Engineer: A helix-borne phenylalanine sits amid the aliphatic side chains and charged loops of this site on a rhodanese-like domain-containing protein from a Chitinophagales bacterium.

The target is: MNTMIPSITLHELKNLLEKDHEKVLLIDVRSKEEFETQHIPGAVNIPASELKELEQNSTERKTIVTICNHGGNRSQNAAQAFRDSGAKNSHYLEGGTAGWFDQETKVSSIH

The starting binder, a nanobody, is: QVQLVESGGGLVQAGGSLRLSCAASGNSFTLAVMGWYRQTPGSQRELVATIVRIRGKFAGNTNYVDSVKGRFTISGDNAKNTVYLQMSSLKPEDTAVYYCNLDVILAPTPVESSYWGQGTQVTVSS

Predicted complex (target, then binder):
Amino acid sequence: MNTMIPSITLHELKNLLEKDHEKVLLIDVRSKEEFETQHIPGAVNIPASELKELEQNSTERKTIVTICNHGGNRSQNAAQAFRDSGAKNSHYLEGGTAGWFDQETKVSSIH
Amino acid sequence: QVQLVESGGGLVQAGGSLRLSCAASGNSFTLAVMGWYRQTPGSQRELVATIVRIRGKFAGNTNYVDSVKGRFTISGDNAKNTVYLQMSSLKPEDTAVYYCNLDVILAPTPVESSYWGQGTQVTVSS
């Protein structure tokens, strides 16, 4: 059985940002090209390939949320890499960038 | 401790150029983001541009707010431990106080999560 990597839902992320946005860091681990096409506002782009050389025994200063297109392997592996380096408060975003913008563009037809 | 010192602001005519500098001291970060923000009176600080630092060195990971894309370039000089904002094709709406920021993601020792410079005024006249 694989160890489950901690995640955060889109709802949970929006609550954290509302409560204390200065303590949350959004890290988009997609390519620069994907990031430039569309990204969650406030996210920082650090492609997953650049996270392979993180030093051990580091401490995070904020809640780290890793983001890819749909909460897939790139973001899950990135969250694990941060945790392996010592940043225990690291999570991947369920639904990813696509999920975030699907929620923002869902303007229901209210009758 | 980390100190950030901005310079390079001033008065310039529309269409002109300026280069802002932010010299940093006291680096001990595994992963950090440096950037430029700007603020006009009565408004919140607005992100302008960011650049990532990995093990103290500037990486090529940059981002810009849409309003400055193609006109502003953020870069870093590892030897001088300095980040730059090259501003070109300046417009009156670029008038603001520009602040240098360092946001710490990972560090091997306890440090502040964020550091700010004192700000430097940029004024673009028509």
């Amino acid at each position: 059985m694989n160890t489950m990597i901690p995640s955060i839902t889109l709802h949970e992320l929006k609550n954290l940002l509302e409560k204390d946005h200065e303590k949350v860091l959004l890290i988009d681990v997609r390519s620069k090209e994907e990031f430039e096409t569309q990204h969650i506002p406030g996210a920082v782009n650090i492609p997953a390939s650049e996270l392979k050389e993180l030093e051990q025994n580091s401490t995070e200063r904020k809640t780290i949320v890793t983001i890819c297109n749909h909460g897939g392997n790139r973001s899950q592996n990135a969250a694990q890499a941060f945790r392996d380096s010592g940043a225990k408060n690291s999570h991947y975003l369920e639904g990813g960038t696509a999920g975030w913008f699907d929620q923002e563009t869902k303007v229901s037809s209210i009758h | 401790q980390v100190q950030l010192v901005e310079s390079g602001g001033g008065l310039v005519q529309a269409g002109g150029s300026l280069r802002l500098s932010c010299a940093a001291s006291g680096n001990s970060f595994t992963l950090a983001v440096m950037g430029w923000y700007r603020q006009t009176p009565g408004s919140q600080r607005e992100l302008v541009a960011t650049i990532v630092r990995i093990r103290g060195k500037f990486a090529g990971n940059t981002n810009y707010v849409d309003s400055v894309k193609g006109r502003f370039t953020i870069s870093g000089d590892n030897a001088k431990n300095t980040v730059y904002l090259q501003m070109s094709s300046l417009k009156p709406e670029d008038t603001a106080v520009y602040y240098c920021n360092l946001d710490v993601i990972l560090a091997p020792t306890p440090v502040e999560s964020s550091y700010w410079g004192q700000g430097t005024q940029v004024t673009v006249s028509s």

Numbering runs sequentially along each chain, with no antibody scheme. How do they meet?

Analyst: Every structure and binding outcome here is computed, and none is measured. That phenylalanine, target F82, lies against binder L31 in CDR1 and I105 and L106 in CDR3. Binder R55 in CDR2 pairs with target E53, and binder D103 in CDR3 with target K62.

Engineer: Do V to D at position 104 and A to L at position 107 leave the binder's predicted affinity intact?

Analyst: No, predicted affinity drops. In CDR3, position 104 has no lasting target contact either way, while 107 goes from grazing target S58 and T59 to a backbone hydrogen bond with T59. The contacts don't explain the drop, and the start remains the parent sequence.

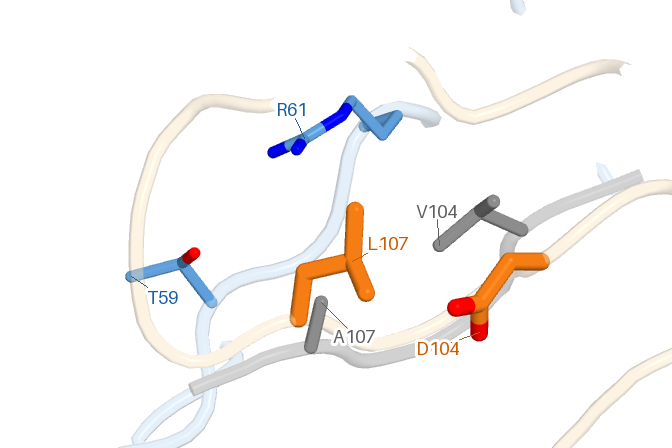
V to D at position 104 and A to L at position 107, with old side chains gray, new ones orange, and target T59 and R61 blue. Throughout, dashed lines are the polar contacts of just the one model drawn; a bond that most other predictions lack is treated as absent in the text.

Engineer: Does V to P at position 104 favour binding or disfavour it?

Analyst: Favours it, by prediction, and this candidate becomes the parent sequence. The proline only brushes target R61, but binder D103 gains a salt bridge to that arginine and binder V111 settles against it. The benefit may come through these neighbours.

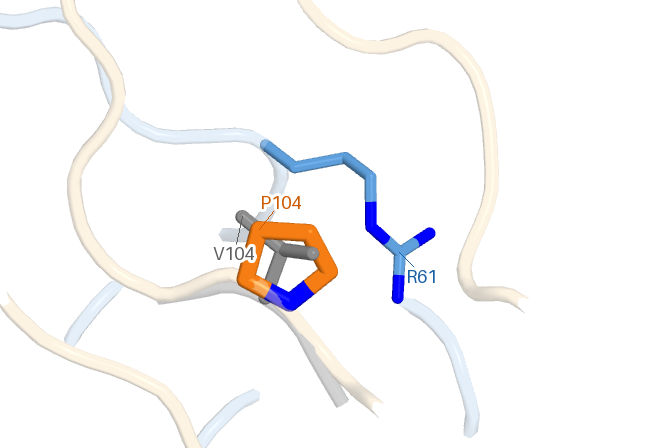
V to P at position 104, with target R61.

Engineer: Gain, loss or no change from D to H at position 103 and S to D at position 113?

Analyst: A predicted loss. Binder D103 bridges target R61 and K62, whereas histidine merely rests against K62. Binder D113, also in CDR3, picks up a salt bridge to R61, but binder A107 loses its backbone bond to target T59. Relocating the negative charge apparently doesn't compensate.

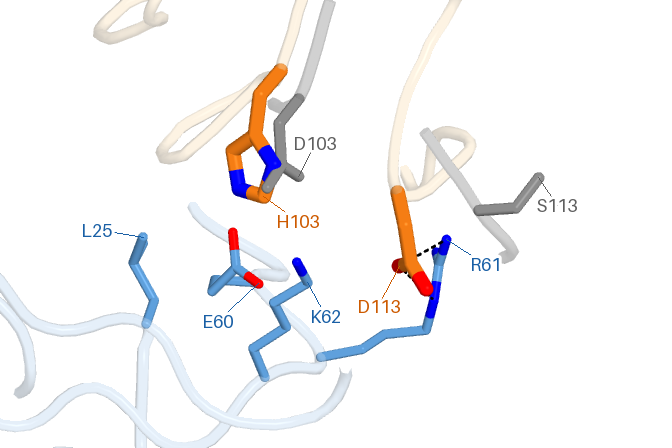
D to H at position 103 and S to D at position 113, with target R61 and K62.

Engineer: Which direction does predicted affinity move with I to M at position 105?

Analyst: Nowhere much; the prediction stays put. Both side chains lie against target L25, suggesting that another flexible hydrophobic group can serve. The parent sequence keeps isoleucine.

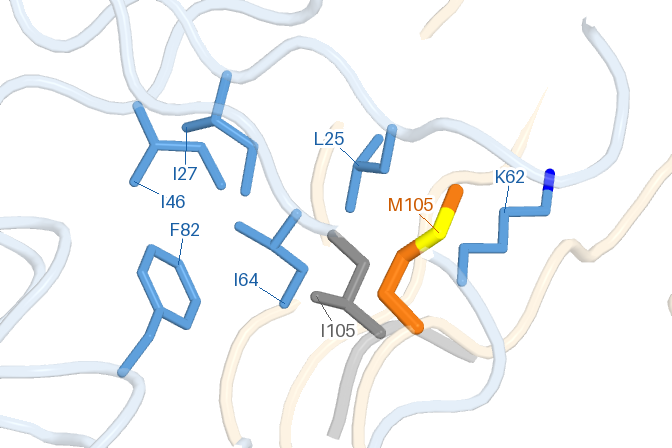
I to M at position 105, with target L25, I27 and F82.

Engineer: Does R to K at position 55 sacrifice modelled binding strength?

Analyst: No, modelled strength is about preserved. Arginine's hydrogen bonds to the backbone of target K52 and E53 give way to a salt bridge with E53, plausibly an even trade. Arginine stays.

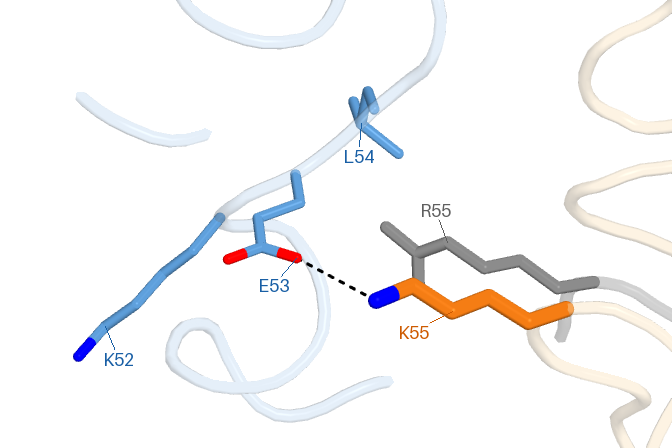
R to K at position 55, with target K52, E53 and L54.

Engineer: Evaluate the effect of I to K at position 54.

Analyst: No discernible effect on computed affinity. This CDR2 residue still leans on target E50 and adds a salt bridge to it. Target E55 gains a bridge to binder R55 but loses its hydrogen bond to binder T30. The edit isn't kept.

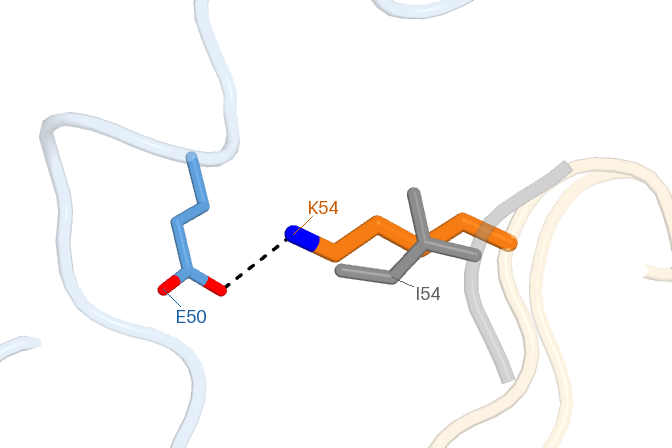
I to K at position 54, with target E50.

Engineer: Is predicted affinity intact after L to R at position 31 and P to E at position 110?

Analyst: No, it is predicted to fall. Position 31 leaves hydrophobic target I46 and F82 for L54, the E50 and K52 backbones, and a salt bridge with E55. In CDR3, position 110 loses its faint touch on target T59, and binder D103 and V111 let go of target R61. Either edit could be responsible.

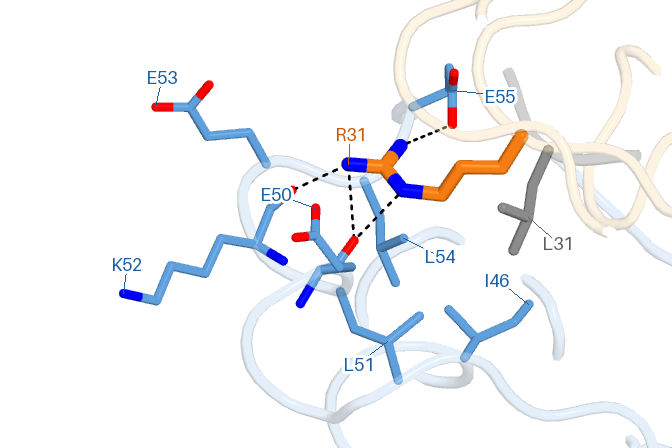
L to R at position 31, with target I46, E50, K52, L54 and E55.

Engineer: Do P to G at position 104 and S to A at position 113 favour binding or disfavour it?

Analyst: Neither, the predictions suggest, so the parent sequence stands. Glycine grazes target R61 as proline does, and binder A113 closes on R61 while binder V111 leaves it. With flexible glycine tolerated in this pair, rigidity alone seems unlikely to explain proline's benefit.

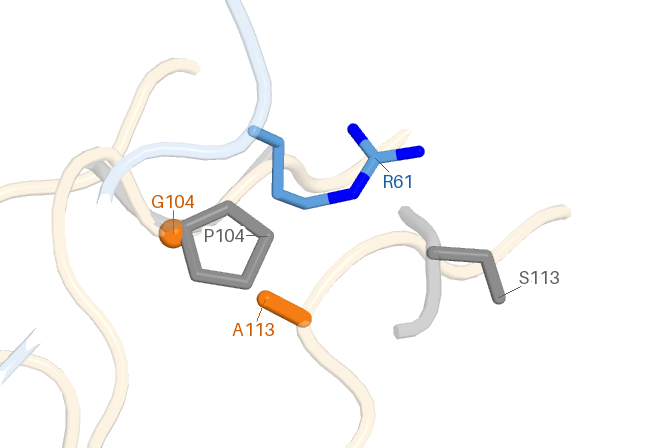
P to G at position 104 and S to A at position 113 near target R61, with the old binder overlaid on the new pose.

Engineer: Gain, loss or no change from L to W at position 31 and P to S at position 108?

Analyst: A large predicted gain, and both edits enter the parent sequence. Position 31 shifts from target I46 and F82 to L51 and L54, loop leucines that plausibly suit a broad aromatic ring. CDR2 gains contacts with target V44, I46 and E50. Position 108 in CDR3 only skims target N57 either way, so the contacts point to tryptophan, though this candidate doesn't isolate it.

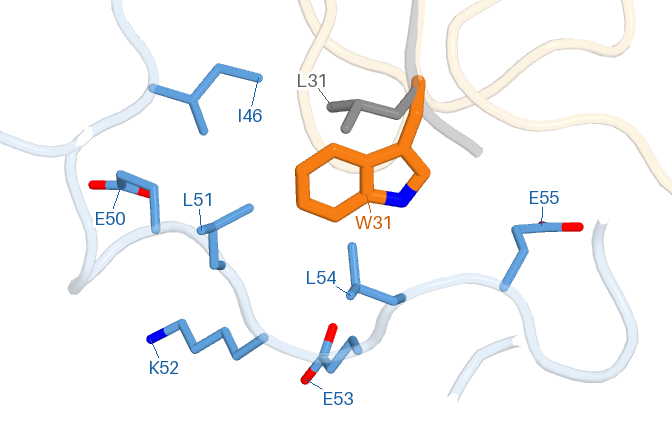
L to W at position 31, with target I46, L51 and L54.

Engineer: Which way does expected affinity move with P to T at position 104 and P to G at position 110?

Analyst: Sharply downward, in the prediction. Binder P104 brushes target R61 and binder P110 rests on target T59, but neither replacement holds a contact. Binder D103, V111 and E112 all lose interactions with R61, so the pair may disturb how CDR3 sits.

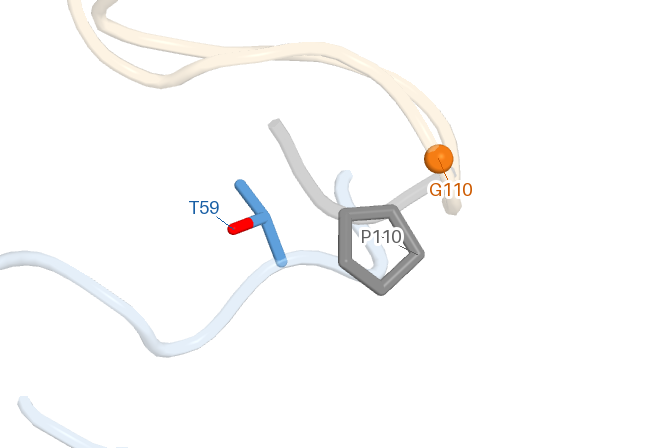
P to G at position 110, with target T59.

Engineer: On the current parent sequence, does I to K at position 54 sacrifice predicted strength?

Analyst: Yes, predicted strength is sacrificed. Lysine again bridges to target E50, but now gives up isoleucine's contact with target I46, and binder W31 slips off target L51. The earlier neutral edit probably costs something because isoleucine now has a hydrophobic role.

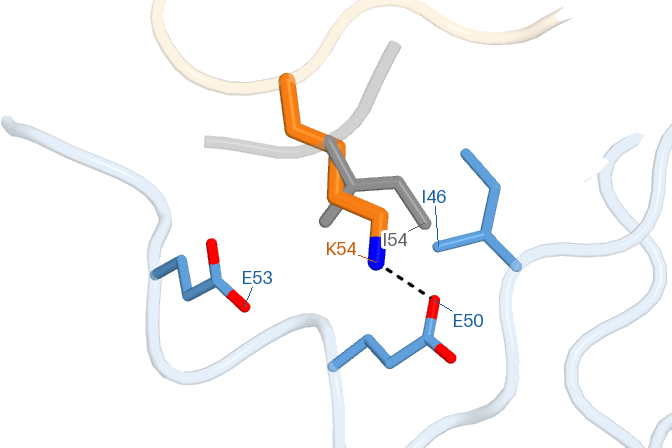
I to K at position 54, with target I46, E50 and E53.

Engineer: Evaluate S to A at position 114.

Analyst: No discernible effect on modelled affinity. Either residue at this CDR3 position scarcely reaches target R61, so the hydroxyl seems dispensable. The parent sequence keeps serine.

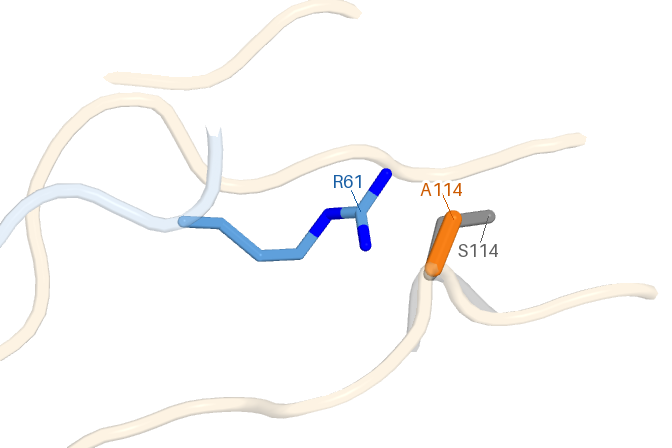
S to A at position 114, with target R61.

Engineer: Do W to L at position 31 and A to S at position 107 leave computed affinity intact?

Analyst: No, computed affinity drops steeply. Leucine returns to target F82, abandoning L51 and L54, and binder I54 and R55 lose hold of target E50. Serine keeps the backbone bond to target T59 and adds one to S58. Binder S108 is still present, which strengthens the case for tryptophan without clearing the edit at 107.

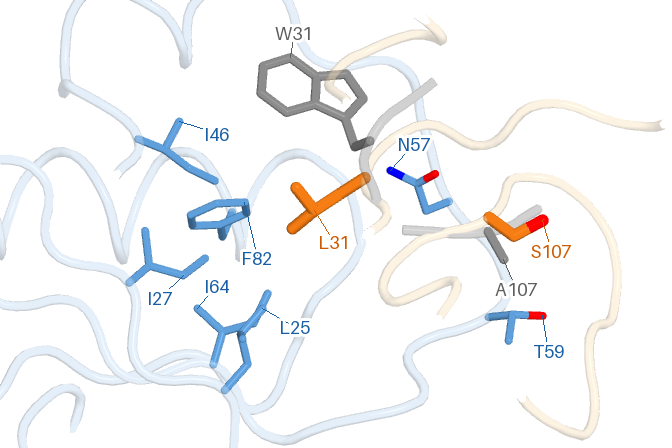
W to L at position 31 and A to S at position 107, with target I46, T59 and F82.

Engineer: Is binding favoured or disfavoured by D to W at position 103 and I to L at position 105?

Analyst: Strongly disfavoured, as modelled. Tryptophan spreads over target E22 through L25 and K62 but cannot form aspartate's salt bridges to R61 and K62. Leucine meets target L25 as isoleucine does, while CDR2 loses contacts with target V44 and I46. This candidate alone can't apportion the cost.

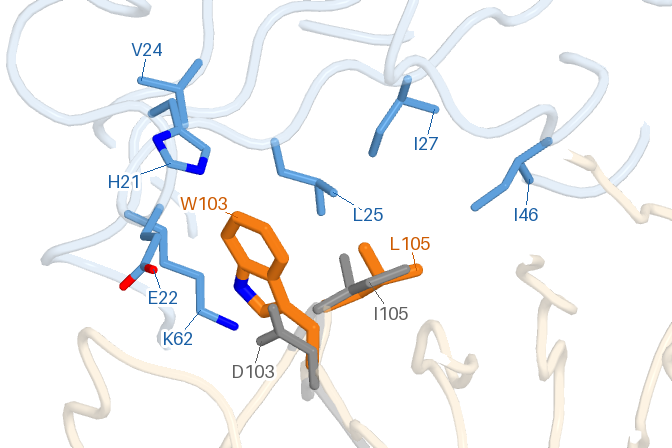
D to W at position 103 and I to L at position 105, with target E22, V24, L25 and K62.

Engineer: Gain, loss or no change from L to I at position 106?

Analyst: A computed loss. The side chain keeps target F82 but trades L54 and S58 for E55 and N57, and target R61 loses its bonds to binder D103 and E112. Branching nearer the backbone may fit less well here.

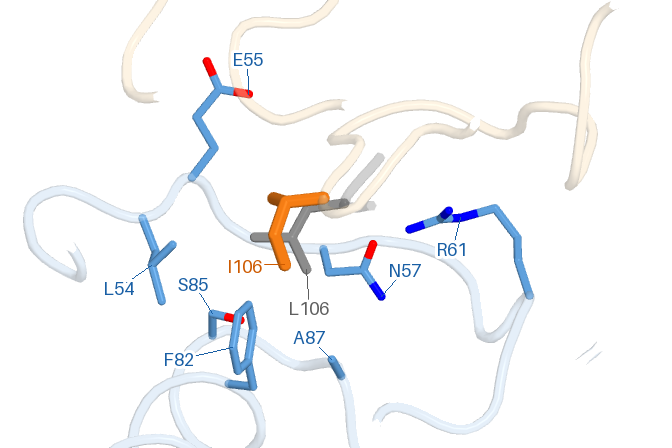
L to I at position 106, with target L54, E55, N57 and F82.

Engineer: Where does predicted affinity go with D to W at position 103 alone?

Analyst: Downward, by prediction. The ring again covers target E22 through L25 and K62 in place of the salt bridges, suggesting that charge pairing matters more than added surface. The fall is smaller than with leucine at 105, so that edit probably adds to the earlier cost.

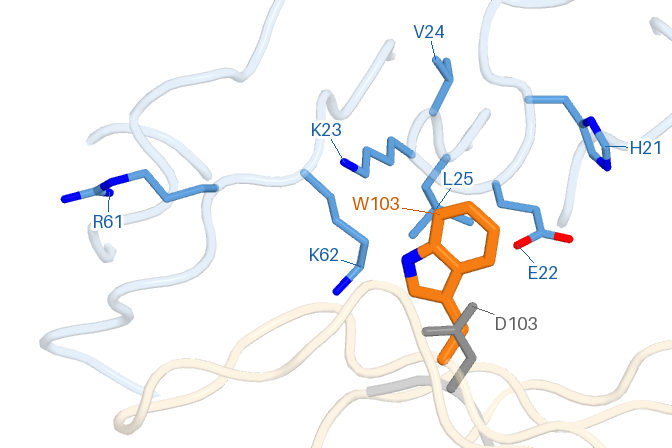
D to W at position 103, with target E22 through L25, R61 and K62.

Engineer: Do R to L at position 55 and L to Y at position 106 sacrifice expected strength?

Analyst: Yes, a great deal of expected strength. Position 55 keeps only target E53, losing K52 and both the salt bridge and backbone bond to E50. Tyrosine retains position 106's partners and adds target E60 and a hydrogen bond to the E55 backbone. Lost charge, extra bulk or both could be responsible.

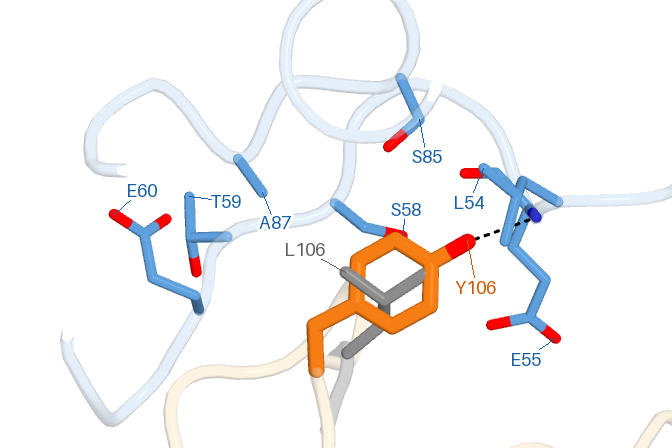
L to Y at position 106, with target L54, E55, S58 and E60.

Engineer: Evaluate R to S at position 55 with D to S at position 103.

Analyst: Predicted affinity decreases greatly. Binder S55 loses target E50 and hardly reaches E53, while binder S103 offers a hydrogen bond to target K62 instead of bridges to R61 and K62. Small neutral residues seem unable to replace these charges together.

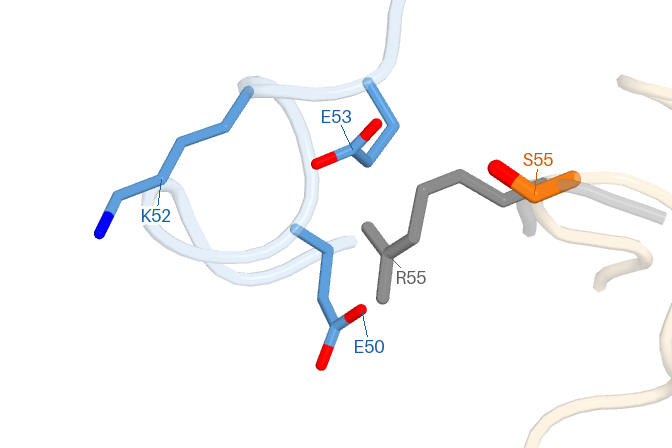
R to S at position 55, with target E50, K52 and E53.

Engineer: Which design comes out best overall?

Analyst: The one carrying V to P at position 104, L to W at position 31 and P to S at position 108. It is predicted to bind far better than the start, with a confidently modelled interface.

Its sequence is: QVQLVESGGGLVQAGGSLRLSCAASGNSFTWAVMGWYRQTPGSQRELVATIVRIRGKFAGNTNYVDSVKGRFTISGDNAKNTVYLQMSSLKPEDTAVYYCNLDPILASTPVESSYWGQGTQVTVSS

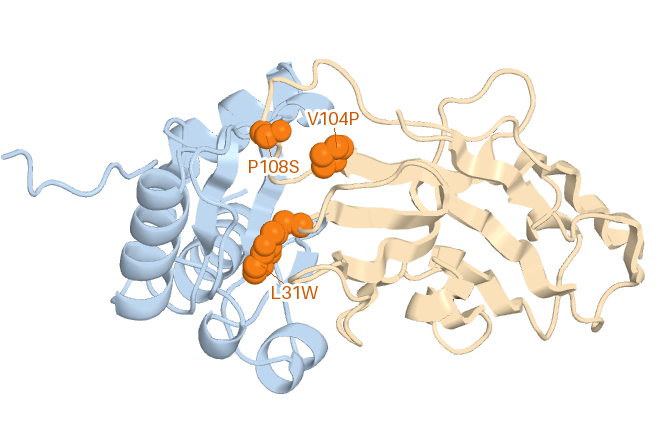
The final complex, with the target pale blue, the binder pale orange, and side chains that differ from the start as orange spheres.

Engineer: What does this target want from a binder?

Analyst: The predictions favour hydrophobic contacts flanked by complementary charges. Binder W31 covers target L51 and L54, binder I54 meets target I46, and binder L106 fits against target L54, S58 and F82. Acidic binder D103 pairs with target R61 and K62, apparently helped by binder P104, while basic binder R55 faces target E50 and E53. On an earlier parent sequence, lysine at 55 and methionine at 105 are each tolerated.

The predictions argue against tryptophan at 103, isoleucine at 106, and lysine at 54 once that position reaches target I46. Paired edits also caution against giving up binder W31, neutralizing 55, or replacing the prolines at 104 and 110 together. Avoid buying a new contact at the expense of those around target R61 and E50.